# A nanobody against a Neisseriaceae hydrolase

The target was a hydrolase from Neisseriaceae, possibly a single domain of it: MMNPKIVFFDIDDTLYRKYTDTLRPSVKTAVAALRGKGILTALATGRSLATIPEKVRDMMAETGMDAVVTINGQFALLHGKTVREVPMDVGLMGRVCAHLDGLGMDYAFVGGEGIAVSALSECVCRALKHIASDFFADKDYFSSKPVYQMLVFAEEDEMPPWSDIVKREGLKTVRWHEEAVDLLPAGASKTDGIRSVVRALGLEMADVMAFGDGLNDVEMLSEVGFGVAMGNGEQAAKEVAKYVCPSVDEDGVLRGLQDLGVI

The starting nanobody, numbered sequentially along its chain, was: EVQLVESGGGLVQPGRSLTLSCAASGFTVSDSVVGWYRQAPGKQRELVAAIENSDTGYADSVKGRFTISRDNAKNSIYLQMNSLRPEDTALYYCARIFISAMGMSPVWGQGTQVTVSS

In silico complex, binder last:
Amino acid sequence: MMNPKIVFFDIDDTLYRKYTDTLRPSVKTAVAALRGKGILTALATGRSLATIPEKVRDMMAETGMDAVVTINGQFALLHGKTVREVPMDVGLMGRVCAHLDGLGMDYAFVGGEGIAVSALSECVCRALKHIASDFFADKDYFSSKPVYQMLVFAEEDEMPPWSDIVKREGLKTVRWHEEAVDLLPAGASKTDGIRSVVRALGLEMADVMAFGDGLNDVEMLSEVGFGVAMGNGEQAAKEVAKYVCPSVDEDGVLRGLQDLGVI
Amino acid sequence: EVQLVESGGGLVQPGRSLTLSCAASGFTVSDSVVGWYRQAPGKQRELVAAIENSDTGYADSVKGRFTISRDNAKNSIYLQMNSLRPEDTALYYCARIFISAMGMSPVWGQGTQVTVSS
């Protein structure tokens, strides 16, 4: 496929080098060139809306982006409208929050409006101040608003008292700070998020090109019409992709699109 | 308790090479994202290099001159610094880096000073 209708991009280590907070000028050039040809552009990321890097947000504002698939497919927007949301179960969150309250632990909810925290304690503020600017206290947020993942503010040594409820409820944790973990459903899928966008557009997966690098991109790259793996990507991603473009550090997205004749 | 102990810093002439070492304990280097940061006088701490599985990332200012590596058997992390310049003068920190949907959060060691001067 040399004429995709829409191109999805992973953020980290595909468009944006997370290690150095680097968005190369070629990214804006590539997105603008696609849009000049009438090709839709979209993001497919494990990040939440609240944690998309500022440089990526600025690029989105300058060039435009038709769709955003976030939280590995659990939440998706097309032209500013929600086309997919898989919120966490309210009863499940109620049970988890009750358990954490009994332990005196702080937590948070990642929703469409930002990050609602159980309390503005020192550990919560330390963990979040370098990650998000829009967090607010609302311990009951989950009872009235959709929540796509939770955060738990716990050090490694504090994990055992509540780790069993995590497994029992079909959840997993991913640590991102000495005092904080993500708490999210174990079965998230970028591909399902993409399918929701594609369906809303009246397109087929055969019309889709996607760029990615990580293990969470393997399914996406195999299922879209034309998957492209980054040169810096995981071997598993390269094996399922139809093409391997240069590294994120070598203007790989722009060069890949040019080499494939898309732009 | 995560511990990262840097060594190998010192005074070196421009154009020369230096190897920094980091002994890690309290976690397994091969299962982690690890890297090197530096802080020059009056500047903020910045990432120099990181390694995640087989992928490596470098700051533009050191690309082609510095190489990060690890020795999983010794649970150690290295930074080979070639063609050193005066602007590479900094306190260099070994780091364990946590990465998630919330972003990136490093834990650093005490640091080792590198001074590039004639």

All structures and outcomes described here are computed predictions that have not been checked by measurement.

1. The binder bearing Ile99Leu/Gly103Tyr was predicted to hold the target far less well than the starting design, which remained the working design. In the binder's CDR3 loop, Ile99 had rested against target Lys18 and Tyr19, while Gly103 had grazed target Arg47, Ile131 and Trp176. The variant could not be placed reliably. A ring may have been too large for the glycine's niche, although neither mutation was tested alone.

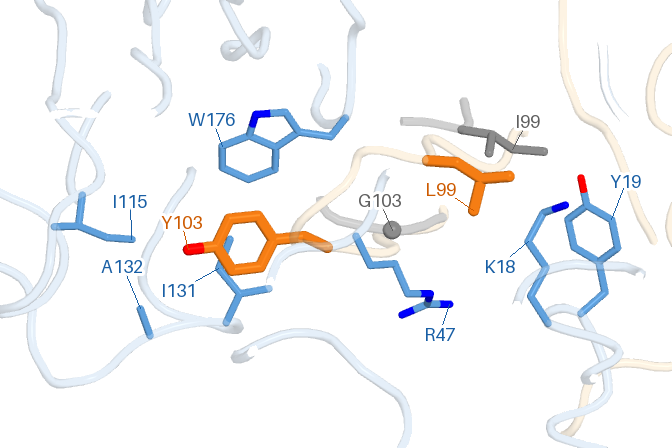
Ile99Leu/Gly103Tyr near target Lys18, Tyr19, Arg47 and Trp176, with old side chains in gray, new ones in orange and target residues in blue. Here and below, any dashes link polar atoms that lie close in one sampled model; a bond that most other predictions lack is treated as absent in the text.

2. When Glu52Asp/Phe98Arg was made, predicted recognition deteriorated sharply, and the pair was dropped. Glu52 in CDR2 had formed a salt bridge with target Lys18 and a hydrogen bond to target Tyr19; Phe98 in CDR3 had lain against target Arg175 and Trp176. No dependable complex emerged. The shorter aspartate may have failed to reach its partners, or the new arginine may have been repelled by target Arg175.

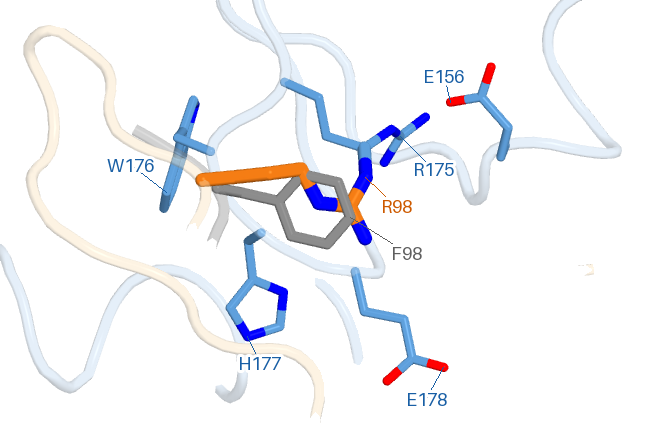
Phe98Arg beside target Arg175, Trp176, His177 and Glu178.

3. With Ser32Tyr, the modelled association weakened greatly, and the serine was kept. This CDR1 residue had made no persistent contact with the target, and the variant's position was uncertain, so the contacts did not explain the loss. The bulky ring may have disturbed the binder's own loops.

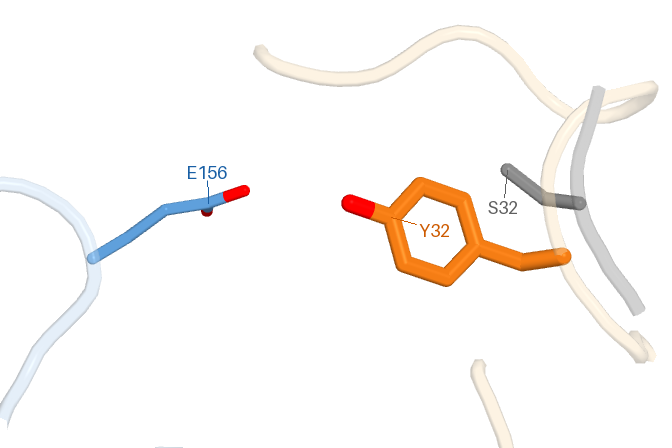
Ser32Tyr shown with target Glu156.

4. The next trial introduced Ala50Gly/Gly103Trp. Predicted affinity fell steeply, and the working design stood. Ala50 in CDR2 had touched target Tyr19, and binder Gly103 had lain at the edge of target Arg47, Ile131 and Trp176. Without a credible binding geometry, either the lost methyl group or crowding by the indole could have been responsible.

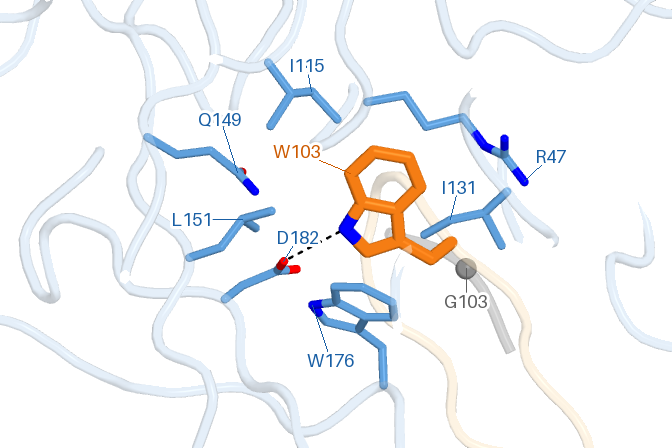
Gly103Trp among target Arg47, Ile115, Ile131 and Trp176.

5. The binder carrying Ala50Ser/Phe98Tyr was computed to bind far more weakly than the working design and was discarded. Each mutation added a hydroxyl to a nonpolar contact, the first against target Tyr19 and the second against target Arg175 and Trp176. The new contacts could not be established, but burying a hydroxyl without a hydrogen-bond partner is costly and may have mattered at either site.

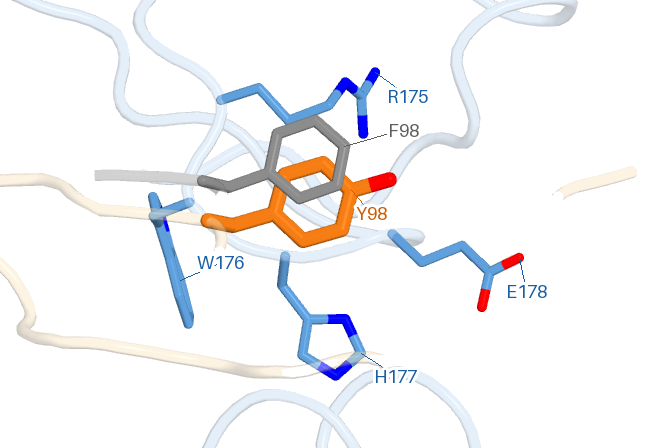
Phe98Tyr beside target Arg175 through Glu178.

6. Once Gly57Ile/Phe98Gln was introduced, computed recognition deteriorated severely, and neither mutation was retained. Gly57 in CDR2 had only brushed target Arg17 and Tyr19. The variant found no convincing orientation. A branched side chain may have crowded that spot, or glutamine may have been a poor substitute for the hydrophobic ring against target Arg175 and Trp176.

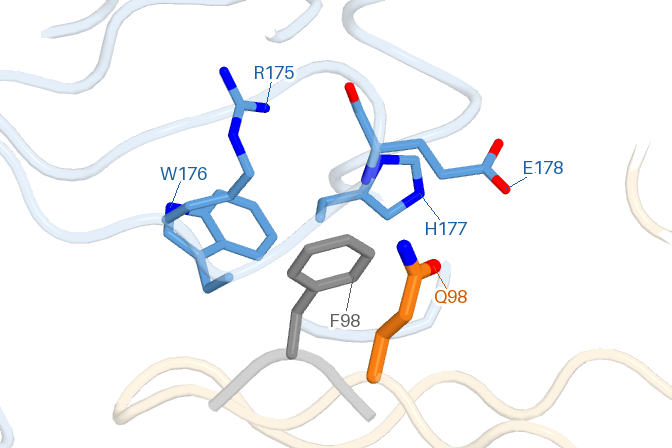
Phe98Gln with target Arg175, Trp176, His177 and Glu178.

7. With Ser100Thr/Ala101Gly, the predicted association weakened, and the working design was unchanged. In CDR3, Ser100 had leaned on target Trp176 and hydrogen-bonded to target Asp182. Binder Ala101 had contacted target Arg47 and made a backbone hydrogen bond to target Thr51. The variant's placement was doubtful. Threonine's extra methyl may have misaligned the hydroxyl, or glycine may have loosened the loop.

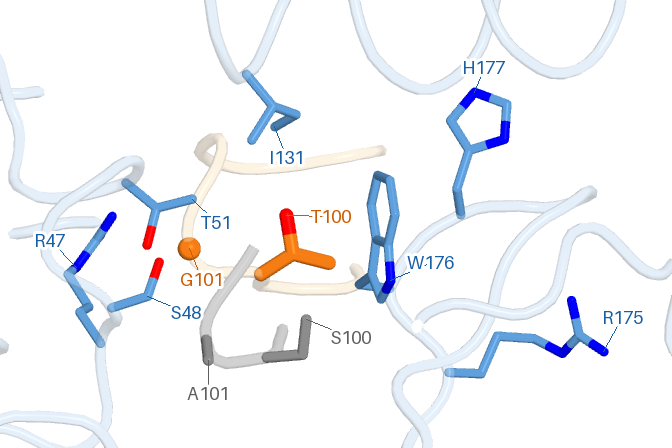
Ser100Thr/Ala101Gly laid onto the earlier design's pose, near target Arg47, Thr51 and Trp176.

8. The binder bearing Thr56Pro/Ile99Tyr was predicted to hold the target better and became the working design. Pro56 kept the backbone hydrogen bond to target Arg17 and may have stiffened CDR2. Tyr99 preserved the isoleucine's contact with target Lys18, gave up its packing against target Tyr19, and gained hydrogen bonds to target Asp12 and Arg47. Elsewhere, binder Leu47 now reached target Thr20, and binder Ser100 reached target Val174. Either mutation could have supplied the gain.

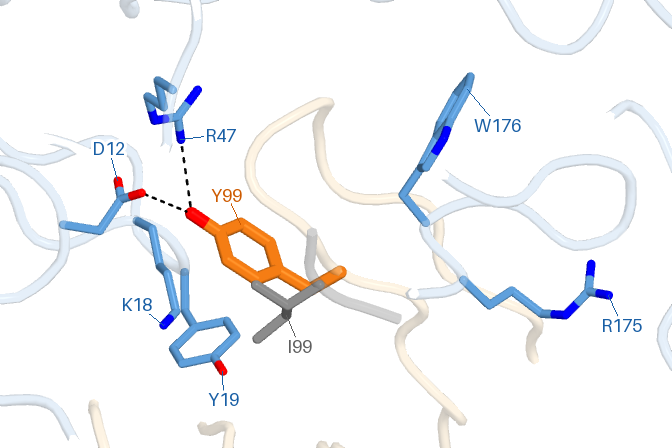
Ile99Tyr among target Asp12, Lys18, Tyr19 and Arg47.

9. Asn53Arg/Tyr99Ala followed. Predicted affinity improved, and both mutations were carried forward. In CDR2, Asn53 had hydrogen-bonded to target Glu234; the arginine lay against that residue and formed a salt bridge with it. Binder Ala99 surrendered the tyrosine's hydrogen bonds and only skimmed target Lys18, Tyr19 and Val174 through Trp176. The charge pair may have outweighed that loss, or the smaller residue may have let CDR3 settle more comfortably.

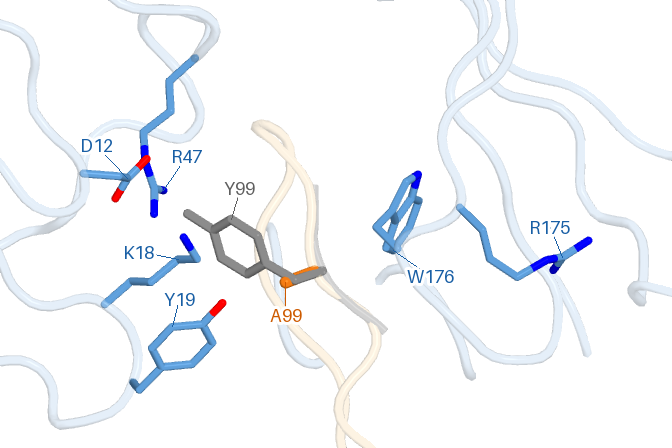
Tyr99Ala among target Asp12, Lys18, Tyr19, Arg47 and Trp176.

10. When Phe98Leu was made, modelled recognition continued essentially unaltered, and the working design kept its phenylalanine. Leucine covered the same stretch of the target, Arg175 through Glu178, while binder Met102 gained a contact with target Ile115. This suggested that a nonpolar side chain of similar reach could serve here without an aromatic ring.

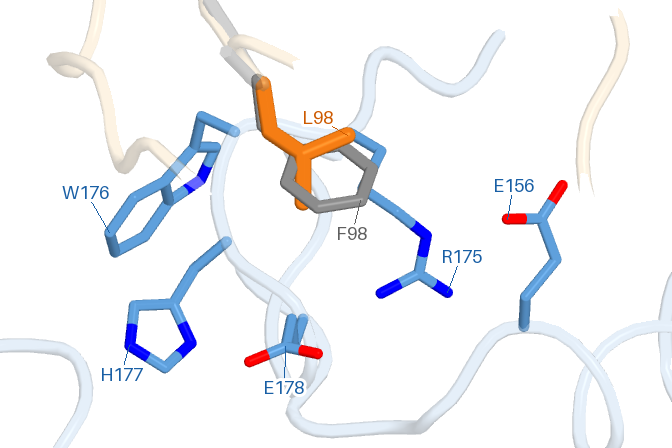
Phe98Leu with target Glu156 and Arg175 through Glu178.

11. With Ser54Gly/Ala101Leu, the computed association deteriorated greatly, and the pair was set aside. Ser54 in CDR2 had lacked any lasting target contact, whereas binder Ala101 had sat against target Gly46 and Arg47. No trustworthy arrangement was obtained. Leucine may have overfilled a shallow site, although added flexibility in CDR2 could also have contributed.

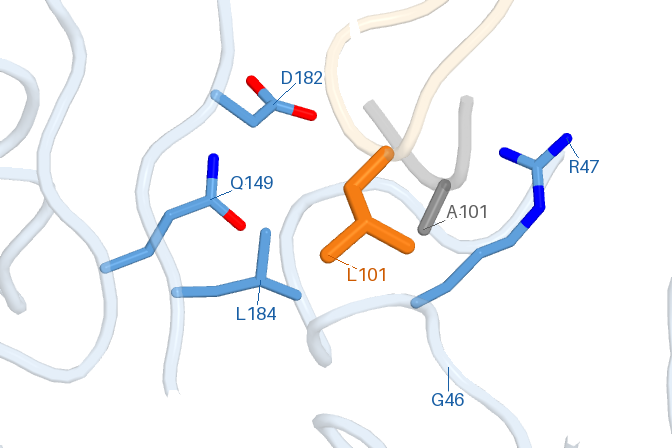
Ala101Leu near target Gly46, Arg47, Gln149 and Asp182.

12. The next pair was Ala50Phe/Ser100Val. Expected affinity dropped sharply, and neither mutation was kept. Valine had no hydroxyl to continue the serine's hydrogen bond to target Asp182, and phenylalanine put a large ring where a methyl had met target Tyr19. Both were plausible causes, but the complex was too uncertain to show the new contacts.

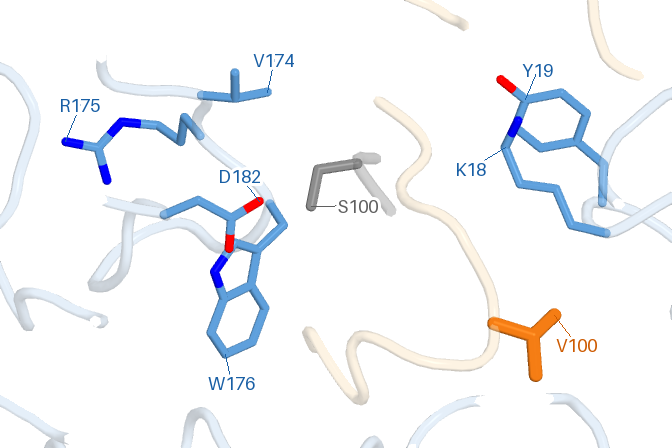
Ser100Val laid onto the earlier design's pose, near target Val174, Trp176 and Asp182.

13. The binder carrying Ala50Glu/Val107Ile was predicted to bind less well than the working design and was not adopted. Glu50 still met target Tyr19, and Ile107 in CDR3 still met target Glu178, so the contacts alone did not account for the decline. Partly burying a carboxylate against an aromatic ring may have been unfavorable.

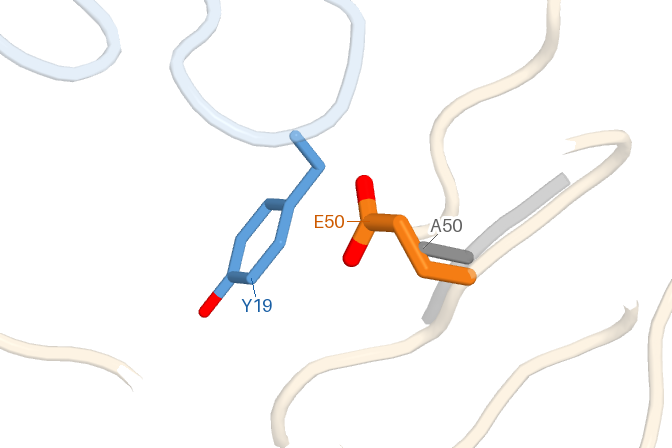
Ala50Glu beside target Tyr19.

14. When Gly57Ser was made, predicted recognition improved, and the variant became the working design. The glycine had lightly touched target Arg17; serine extended that glancing contact to target Tyr19 and Thr20. The gain belonged to this mutation alone, though such faint contacts hardly explained it. Serine may have filled a small gap or restrained CDR2.

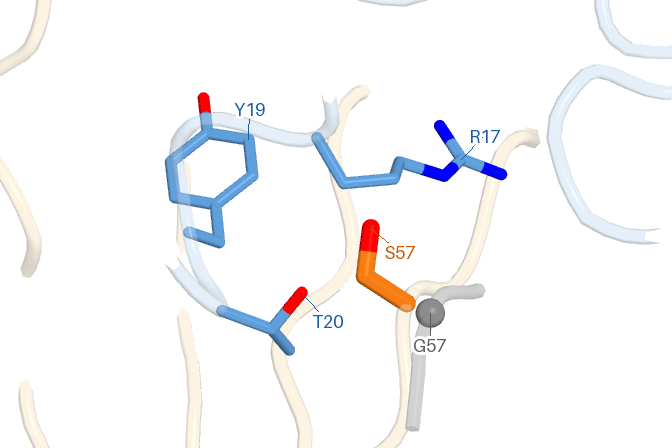
Gly57Ser near target Arg17, Tyr19 and Thr20.

15. With Ser100Trp/Ser105Val, the modelled association weakened severely, and the working design stood. Trp100 lay against target Ile115, Ile131 and Trp176 but lost the hydrogen bond to target Asp182. Val105 kept contact with target His177 and reached target Ile131, but lost the main-chain hydrogen bond with target Trp176. Binder Leu47 and Ala101 gained contacts, while binder Met102 left target Leu151 and Trp176, and binder Val107 left target Glu178. CDR3 appeared to have shifted, with new hydrophobic contacts failing to repay the lost interactions.

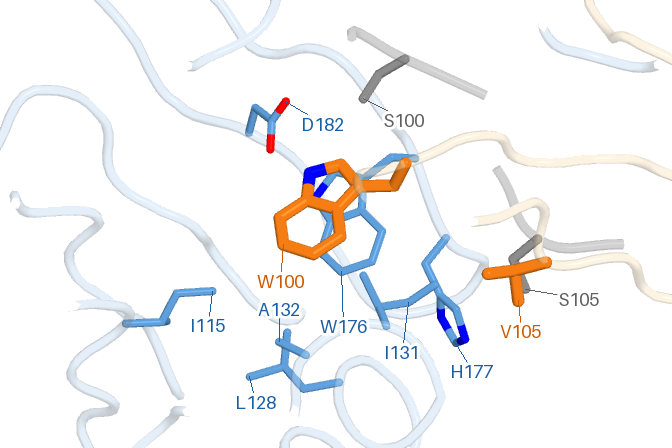
Ser100Trp/Ser105Val, with the old binder laid onto the new pose, near target Ile115, Ile131, Trp176, His177 and Asp182.

The best design came from trial 14, carried Asn53Arg/Thr56Pro/Gly57Ser/Ile99Ala, and was predicted to bind far better than the start, through a confidently modelled interface: EVQLVESGGGLVQPGRSLTLSCAASGFTVSDSVVGWYRQAPGKQRELVAAIERSDPSYADSVKGRFTISRDNAKNSIYLQMNSLRPEDTALYYCARIFASAMGMSPVWGQGTQVTVSS

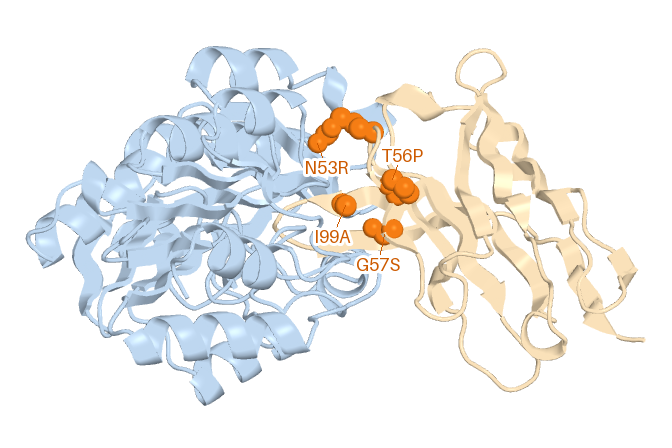
The final complex, with the target in pale blue, the binder in pale orange and side chains that differ from the start as orange spheres.

The predictions favored a binder that surrounded target Tyr19 with nonpolar side chains (Val33, Leu47, Ala50, Ile97, Ala99 and Met104) and laid CDR3 along target Val174 through Glu178. There, binder Ala99 and Ser105 made main-chain hydrogen bonds with target Arg175 and Trp176. On the binder, the preferred side chains were phenylalanine or leucine at 98, serine at 100 to bond with target Asp182, and small residues at 101 and 103, flanking the methionine that reached target Leu151 and Trp176.

Complementary charges completed the interface: binder Glu52, Arg53, Asp55 and Arg96 paired with target Lys18, Glu234, Arg17 and Glu156, respectively. In CDR2, the predictions favored serine over glycine at 57 and accommodated proline at 56. They disfavored tyrosine at binder position 32 and, on the less direct evidence of paired mutations, polar groups at 98, replacement of Ala50 or Glu52, and added bulk at 100, 101 or 103.